# A nanobody against the toxin HicA

This site on the HicA toxin of Fusobacterium nucleatum subsp. polymorphum mixes exposed phenylalanines with charged side chains. A binder has to cover greasy surface without stripping water from charges it cannot pair. Nothing here is measured: all structures and binding outcomes are predictions.

Target: MPMTSTEMIKLLLKNGFKQIPGGKGSHKKFFQESTGKFTVVPDHKQELGKGLEYKILKQARLILALLALQLKELKTVNKIM

Starting nanobody: QVQLVESGGGLVQAGGSLRLSCAASGYTSDIELLGWYRQAPGKERELVAGIFTGDGRIYYADSVKGRFTISRDNAKNTVYLQMNSLKPEDTAVYYCAAIVLDDDLDRYWGQGTQVTVSS

This is the structural model for those sequences.
């Protein structure tokens, strides 16, 4: 299941992105000074579209973080079973 | 809708200097960042230096801080990159970039200018 916009924003902030003011449209804009990367996140509380979630993670270079979370989830399921 | 024209690249020895220029034309009122990216072979295009047009804040990549200086002539919509103390690691195609911070992160690129730093 894709993250919500709120969850994505928390992930970005945790990884050194900061919201920047200005710009056009309704999306919140984020910049990571350590890498010079930009990304945008919709300003709502709903789940992100699958393509948009991937685009944000790719722009933020956080694809590996998503895979690590999915791997941890699989390990938890295996323990319960 | 935005055109960017770079100039100033070339071949230079290590320790040398180059000055890049970029003139922006067309619909420029929505540009939120003007700056320079570079791309070395086999690597992703990376932001080297930029000026946020709203508050004038300047960004430099750590690898160029203290050596490169970005400046802007607002009257001519021109941005400059003074590159001093050049290293072979600075060898790349340098692209002028204009970013509209809209919901799609629209970006406009110049054609690129080669900078080659020989050891």
């Amino acid at each position: 299941m894709p993250m919500t916009s709120t969850e994505m924003i928390k992930l970005l902030l945790k990884n050194g992105f900061k919201q920047i003011p200005g710009g056009k449209g309704s999306h919140k804009k984020f910049f990571q000074e350590s890498t010079g990367k930009f990304t945008v996140v919709p300003d709502h509380k709903q789940e992100l579209g699958k393509g948009l979630e991937y685009k944000i993670l790719k722009q933020a270079r956080l694809i590996l973080a998503l895979l690590a979370l999915q791997l941890k989830e699989l390990k938890t399921v295996n323990k319960i079973m | 809708q935005v055109q960017l024209v770079e100039s100033g690249g070339g071949l230079v020895q290590a320790g040398g200097s180059l000055r890049l220029s970029c003139a922006a034309s067309g619909y420029t009122s929505d540009i939120e960042l003007l700056g320079w990216y570079r791309q070395a072979p086999g690597k992703e295009r990376e932001l080297v230096a930029g000026i946020f047009t709203g508050d004038g804040r300047i960004y430099y990549a750590d690898s160029v801080k203290g050596r490169f200086t970005i400046s802007r002539d607002n009257a001519k919509n021109t941005v400059y990159l003074q590159m001093n103390s050049l290293k072979p690691e600075d060898t790349a195609v340098y692209y002028c970039a204009a970013i509209v911070l809209d919901d799609d992160l629209d970006r406009y690129w110049g054609q690129g200018t080669q900078v080659t730093v020989s050891s």

Residues are numbered sequentially along each chain, not by an antibody scheme. Mutations are always in the binder, and each design is built on and compared with the current lead, initially the starting nanobody.

## The aromatic face and its rim

Glycine in place of Tyr59, with asparagine in place of Leu105, is expected to hurt. In the lead, Tyr59 lies against target Phe31 and Glu33, and Leu105 against target Phe38, Thr39 and Val40. The variant has no reliable pose, plausibly because both mutations remove hydrophobic cover.

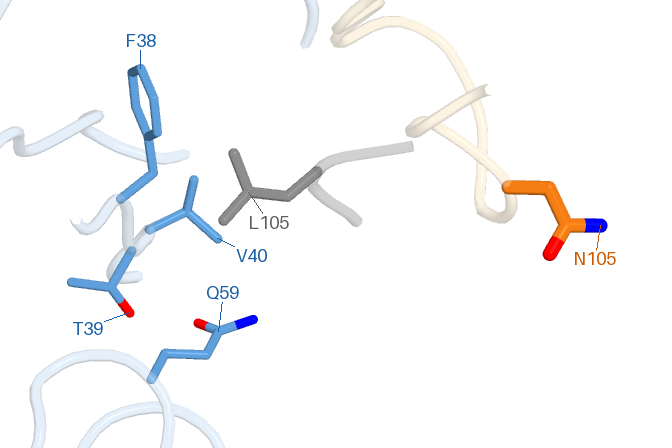
Asparagine in place of Leu105, overlaid on the lead's pose near target Phe38 and Val40, with the old side chain gray, the new orange and target residues blue. In every panel, a dashed line is a polar contact in that particular model; the text counts only contacts that most of the models share.

Leucine in place of Phe52 and proline in place of Leu105 are expected to reduce affinity sharply. No binding mode is convincing. Leucine lacks the ring that meets target Phe31 and Phe38, and proline may distort CDR3.

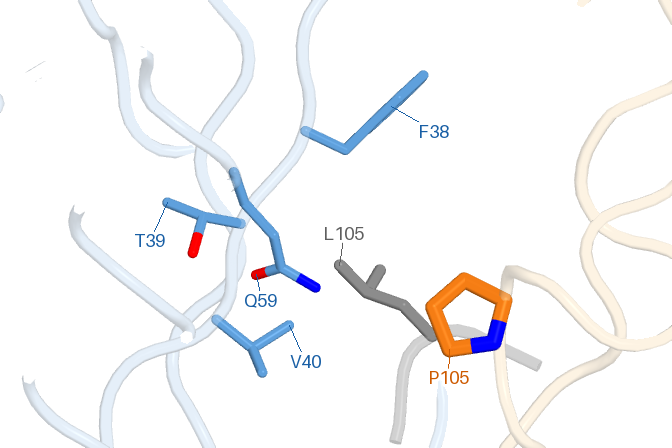
Proline in place of Leu105, overlaid on the lead's pose near target Phe38 and Val40.

Aspartate in place of Glu32, plus alanine in place of Asp102, is expected to enhance affinity greatly, and this becomes the current lead. Glu32 rested against target Gly23; the shorter Asp32 forms a salt bridge with target Lys29. Position 102 only grazes the target either way. Binder Leu101 trades its backbone hydrogen bond to target Lys24 for one to Lys29, and binder Phe52 gains target Ile20. The interface seems to resettle around that lysine, though neither mutation is tested alone.

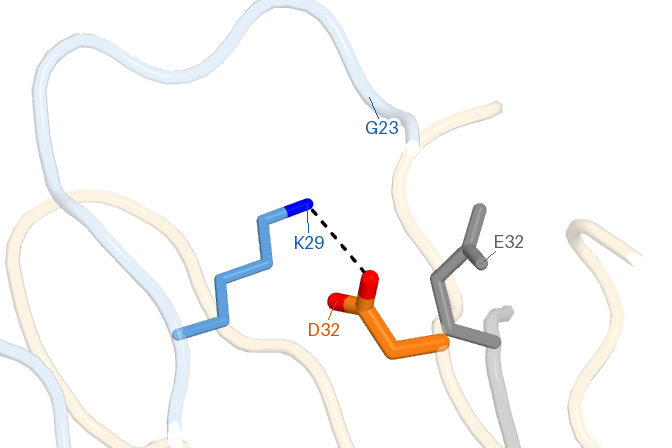
Aspartate in place of Glu32, with target Gly23 and Lys29.

## CDR3 and the polar contacts

The next design has methionine in place of Leu34, valine in place of Ile99, tyrosine in place of Asp103 and glutamate in place of Asp104. It is expected to hurt badly. In the lead, Ile99 touches target Phe38, Asp103 hydrogen-bonds to target Ser26 and His27, and Asp104 pairs with target Lys55; Leu34 has no steady contact. Without a dependable pose, the cause stays open.

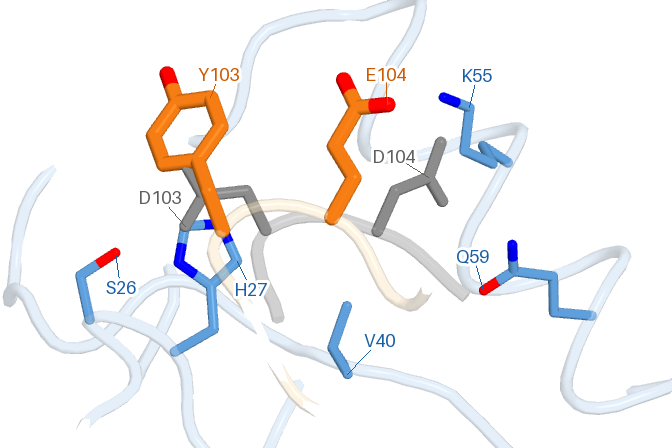
Tyrosine in place of Asp103 and glutamate in place of Asp104, overlaid on the lead's pose near target His27 and Lys55.

With asparagine in place of Asp55 and glutamate in place of Asp104, affinity is expected to fall. Position 55 loses a faint contact with target Pro21, and the longer Glu104 only brushes target Lys55 where aspartate made a salt bridge. Binder Asp32 also loses its bridge to target Lys29, so weaker charge pairing may be responsible.

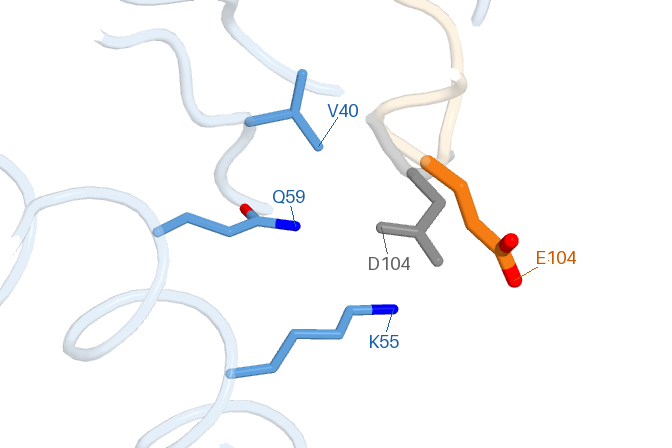
Glutamate in place of Asp104, with target Val40, Lys55 and Gln59.

Isoleucine in place of Asp32, alongside glycine in place of Leu105, is expected to hurt severely. The model finds no trustworthy placement. Isoleucine cannot pair with target Lys29, and glycine has no side chain to lay against target Phe38 and Gln59.

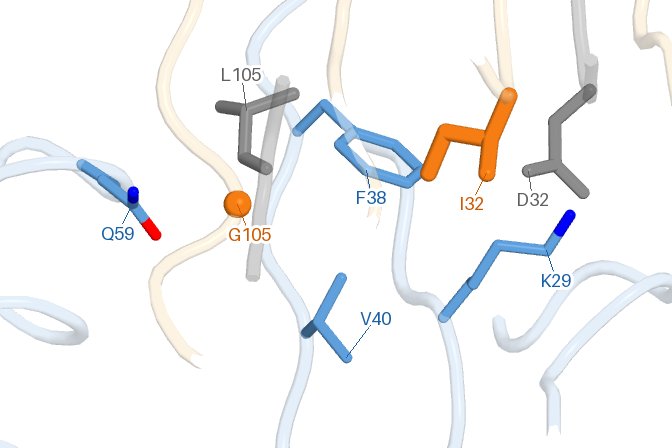
Isoleucine in place of Asp32 and glycine in place of Leu105, with target Lys29, Phe38 and Gln59.

## CDR2 and CDR3 across the strands

Leucine in place of both Tyr59 and Ala102 is expected to reduce affinity steeply. Leu59 still touches target Phe31 and Glu33 but lacks tyrosine's hydrogen bond to the Glu33 backbone. Leu102 reaches target Lys24, while binder Asp103 loses a hydrogen bond to target His27. The lost polar contacts may outweigh the added packing.

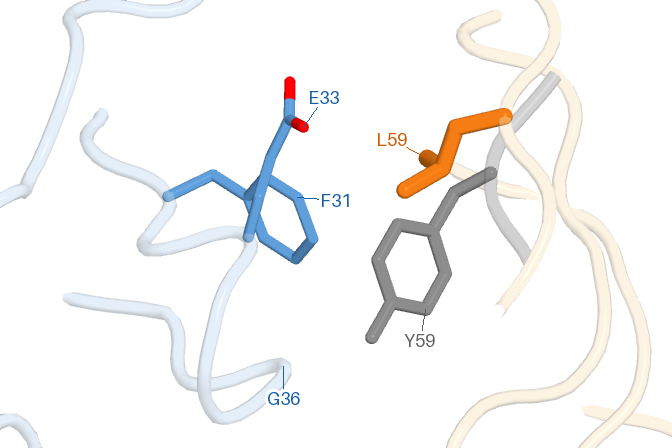
Leucine in place of Tyr59, with target Phe31, Glu33 and Gly36.

Another design combines glycine in place of Ser29, lysine in place of Arg57, valine in place of Ile99 and tyrosine in place of Asp103. It is expected to help, and all four carry forward into the current lead. Binder position 29 stays clear of the target, Lys57 keeps the salt bridge to target Glu33, and Val99 still meets target Phe38, now joined by binder Leu47. Tyr103 gives up aspartate's hydrogen bonds but packs against target His27, where a ring may suit. Credit cannot be divided, but Val99 and Tyr103 are evidently tolerated in this combination.

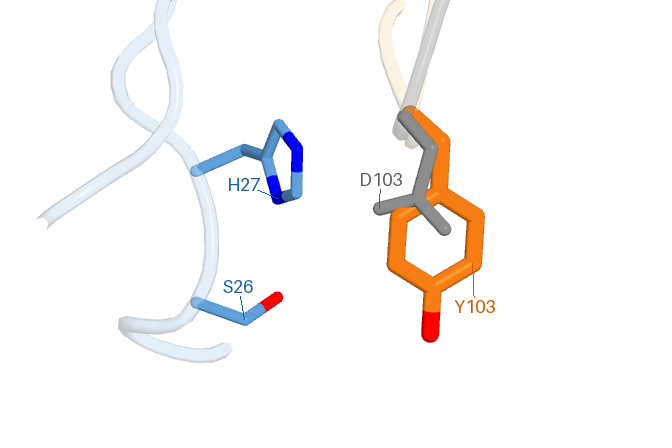
Tyrosine in place of Asp103, with target Ser26 and His27.

Valine in place of Tyr103 and tryptophan in place of Asp104 are expected to hurt. Valine still contacts target His27. Tryptophan, however, only skims the target, forfeiting aspartate's salt bridge to Lys55 and hydrogen bond to Gln59, the likelier cost.

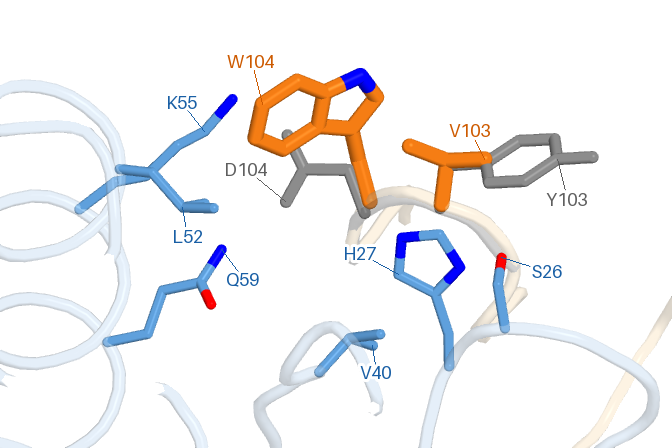
Valine in place of Tyr103 and tryptophan in place of Asp104, with target His27, Lys55 and Gln59.

Leucine in place of Thr53, Ile58 and Ala102, with glutamate in place of Asp104, is expected to leave affinity about unchanged, so the lead stays. Positions 53 and 58 make no steady contact, and Leu102 again reaches target Lys24. Glu104 keeps the bridge to target Lys55 this time but loses the bond to Gln59. Leu102's tolerance here points toward Leu59 as the earlier liability.

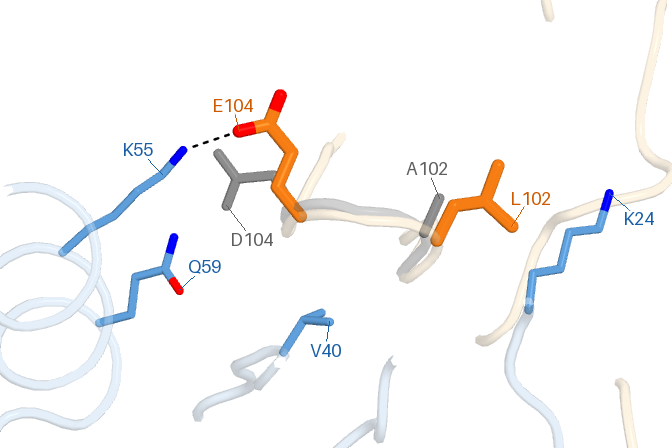
Glutamate in place of Asp104 and leucine in place of Ala102, with target Lys24, Lys55 and Gln59.

For threonine in place of Lys57 and arginine in place of Tyr59, a large drop in affinity is expected. Threonine loses the salt bridge to target Glu33. Arginine preserves the hydrogen bond to that residue's backbone but leaves target Phe31 and Gly36, and binder Leu47 slips off target Phe38. That hydrogen bond alone appears insufficient.

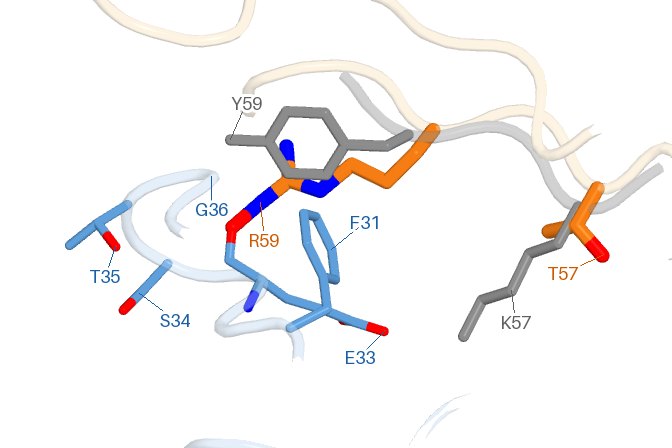
Arginine in place of Tyr59 and threonine in place of Lys57, with target Phe31, Glu33 and Gly36.

## Around target Lys29 and Phe38

Glutamate in place of Asp32, valine in place of Phe52, leucine in place of Ala102 and glycine in place of Tyr103 are together expected to hurt greatly. No pose is reliable. Valine probably cannot span target Ile20, Phe31 and Phe38 as phenylalanine does, glycine offers target His27 no side chain, and glutamate may fit target Lys29 less well.

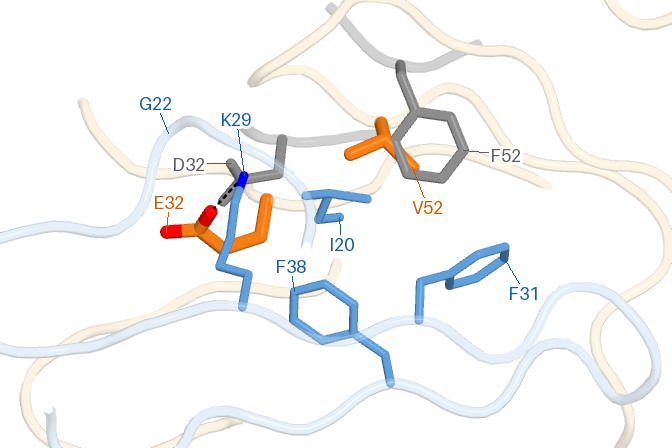
Valine in place of Phe52 and glutamate in place of Asp32, with target Lys29, Phe31 and Phe38.

A CDR3 with histidine in place of Leu101, methionine in place of Tyr103, leucine in place of Asp104 and tryptophan in place of Leu105 is expected to reduce affinity greatly. Its placement is uncertain. The lead's two leucines both meet target Phe38, where bulkier rings may not fit, and Leu104 cannot pair with target Lys55.

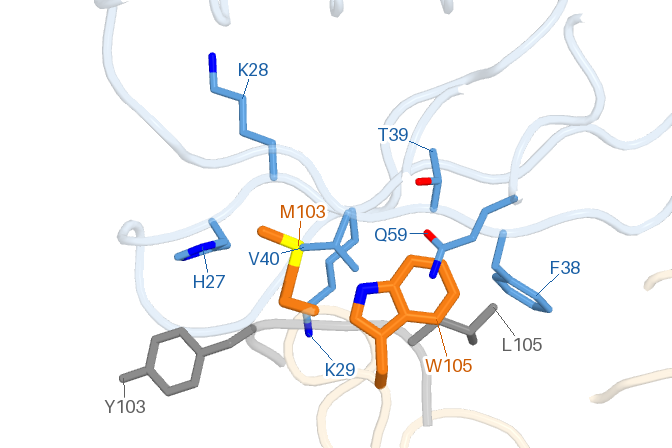
Methionine in place of Tyr103 and tryptophan in place of Leu105, overlaid on the lead's pose near target His27 and Phe38.

Next come isoleucine in place of Leu33, threonine in place of Leu101, and phenylalanine in place of both Tyr59 and Ala102. These are expected to hurt badly, and no clear pose emerges. Both replaced leucines touched target Phe38, so altered branching may spoil that fit. Phe59 also lacks a hydroxyl for the target Glu33 backbone.

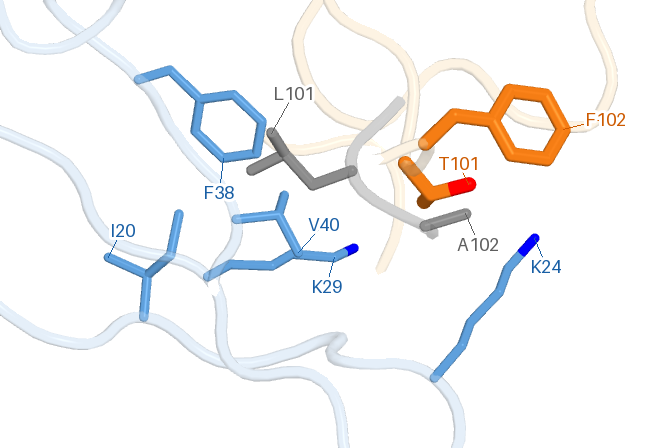
Threonine in place of Leu101 and phenylalanine in place of Ala102, with target Lys24, Lys29 and Phe38.

Asparagine in place of Asp32, with serine in place of Phe52, Tyr59 and Asp104, is expected to cut affinity sharply. The complex cannot be modelled with confidence. The design removes both rings from target Phe31 and the charges facing target Lys29 and Lys55, any of which could matter.

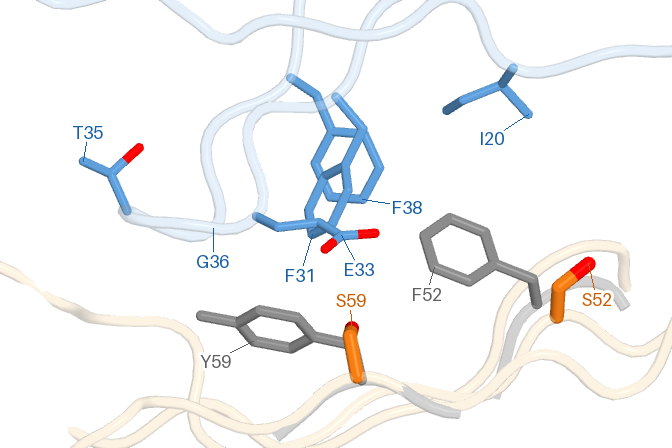
Serine in place of Tyr59 and Phe52, overlaid on the lead's pose near target Phe31 and Phe38.

Glutamine in place of Tyr59 and lysine in place of Leu101 are expected to do considerable harm. The binding mode is unresolved. Leu101 sits against target Lys29, Phe38 and Val40, so lysine would bring a positive charge into greasy surroundings beside another lysine. Glutamine also removes a ring from target Phe31.

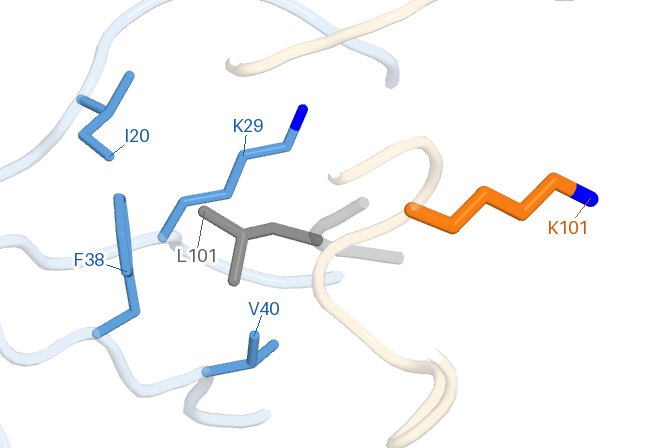
Lysine in place of Leu101, overlaid on the lead's pose near target Lys29, Phe38 and Val40.

With arginine in place of Tyr59, glutamine in place of Leu101, phenylalanine in place of Tyr103 and glutamate in place of Asp104, affinity is expected to fall far. There is no credible pose. Positions 103 and 104 change conservatively, so suspicion falls on the polar replacements facing target Phe31 and Phe38.

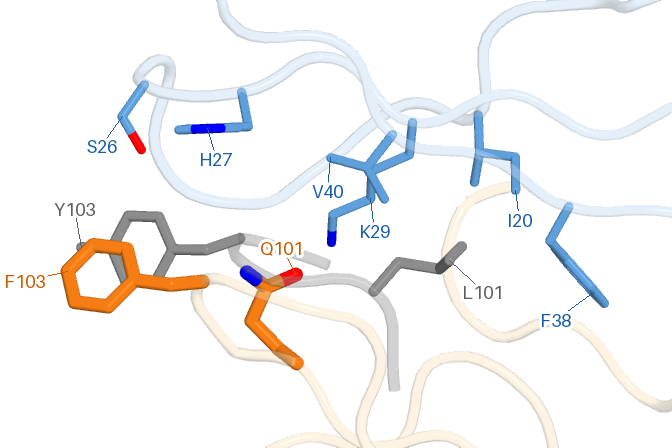
Glutamine in place of Leu101 and phenylalanine in place of Tyr103, overlaid on the lead's pose near target His27 and Phe38.

Lysine in place of Leu33, glutamine in place of Phe52, and isoleucine in place of both Tyr103 and Leu105 are expected to hurt severely. No placement is dependable. Three of the replaced residues touch target Phe38, and making two of them polar likely undermines that cluster.

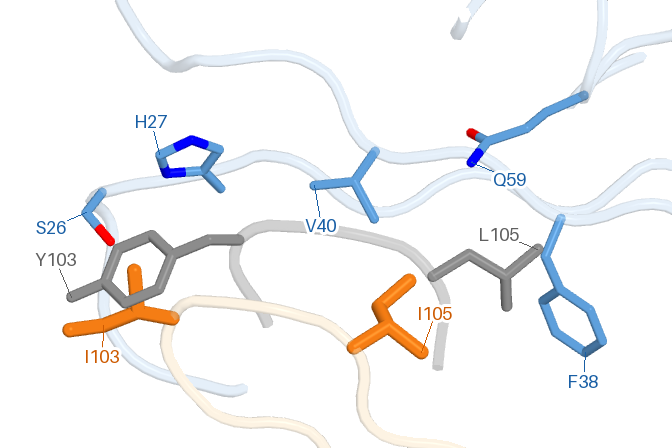
Isoleucine in place of Tyr103 and Leu105, overlaid on the lead's pose near target His27 and Phe38.

## The whole interface

The best design carries Gly29, Asp32, Lys57, Val99, Ala102 and Tyr103. It is expected to bind far better than the start, with moderate confidence in its modelled interface.

Best sequence: QVQLVESGGGLVQAGGSLRLSCAASGYTGDIDLLGWYRQAPGKERELVAGIFTGDGKIYYADSVKGRFTISRDNAKNTVYLQMNSLKPEDTAVYYCAAVVLAYDLDRYWGQGTQVTVSS

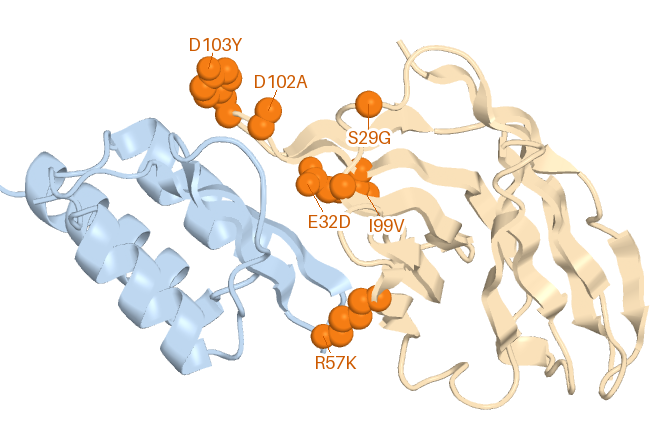
The final complex, with the target pale blue, the binder pale orange and side chains that differ from the start as orange spheres.

The predictions favor a hydrophobic center. Binder Leu33, Leu47, Phe52, Val99, Leu101 and Leu105 surround target Phe38, while Phe52 and Tyr59 lay rings against target Phe31. Tyr59 also hydrogen-bonds to the target Glu33 backbone, and Tyr103 packs against target His27.

At the rim, they favor complementary charges: short acids at binder 32 and 104 for target Lys29 and Lys55, a basic residue at 57 for target Glu33, and framework Glu44 for target Arg61. Glutamate at 104 and leucine at 102 are tolerable in one combination.

Although mutations are only tested in groups, the predictions argue against removing the rings at 52 and 59, making the residues around target Phe38 polar, replacing Leu101 or Leu105, or neutralizing the acids at 32 and 104.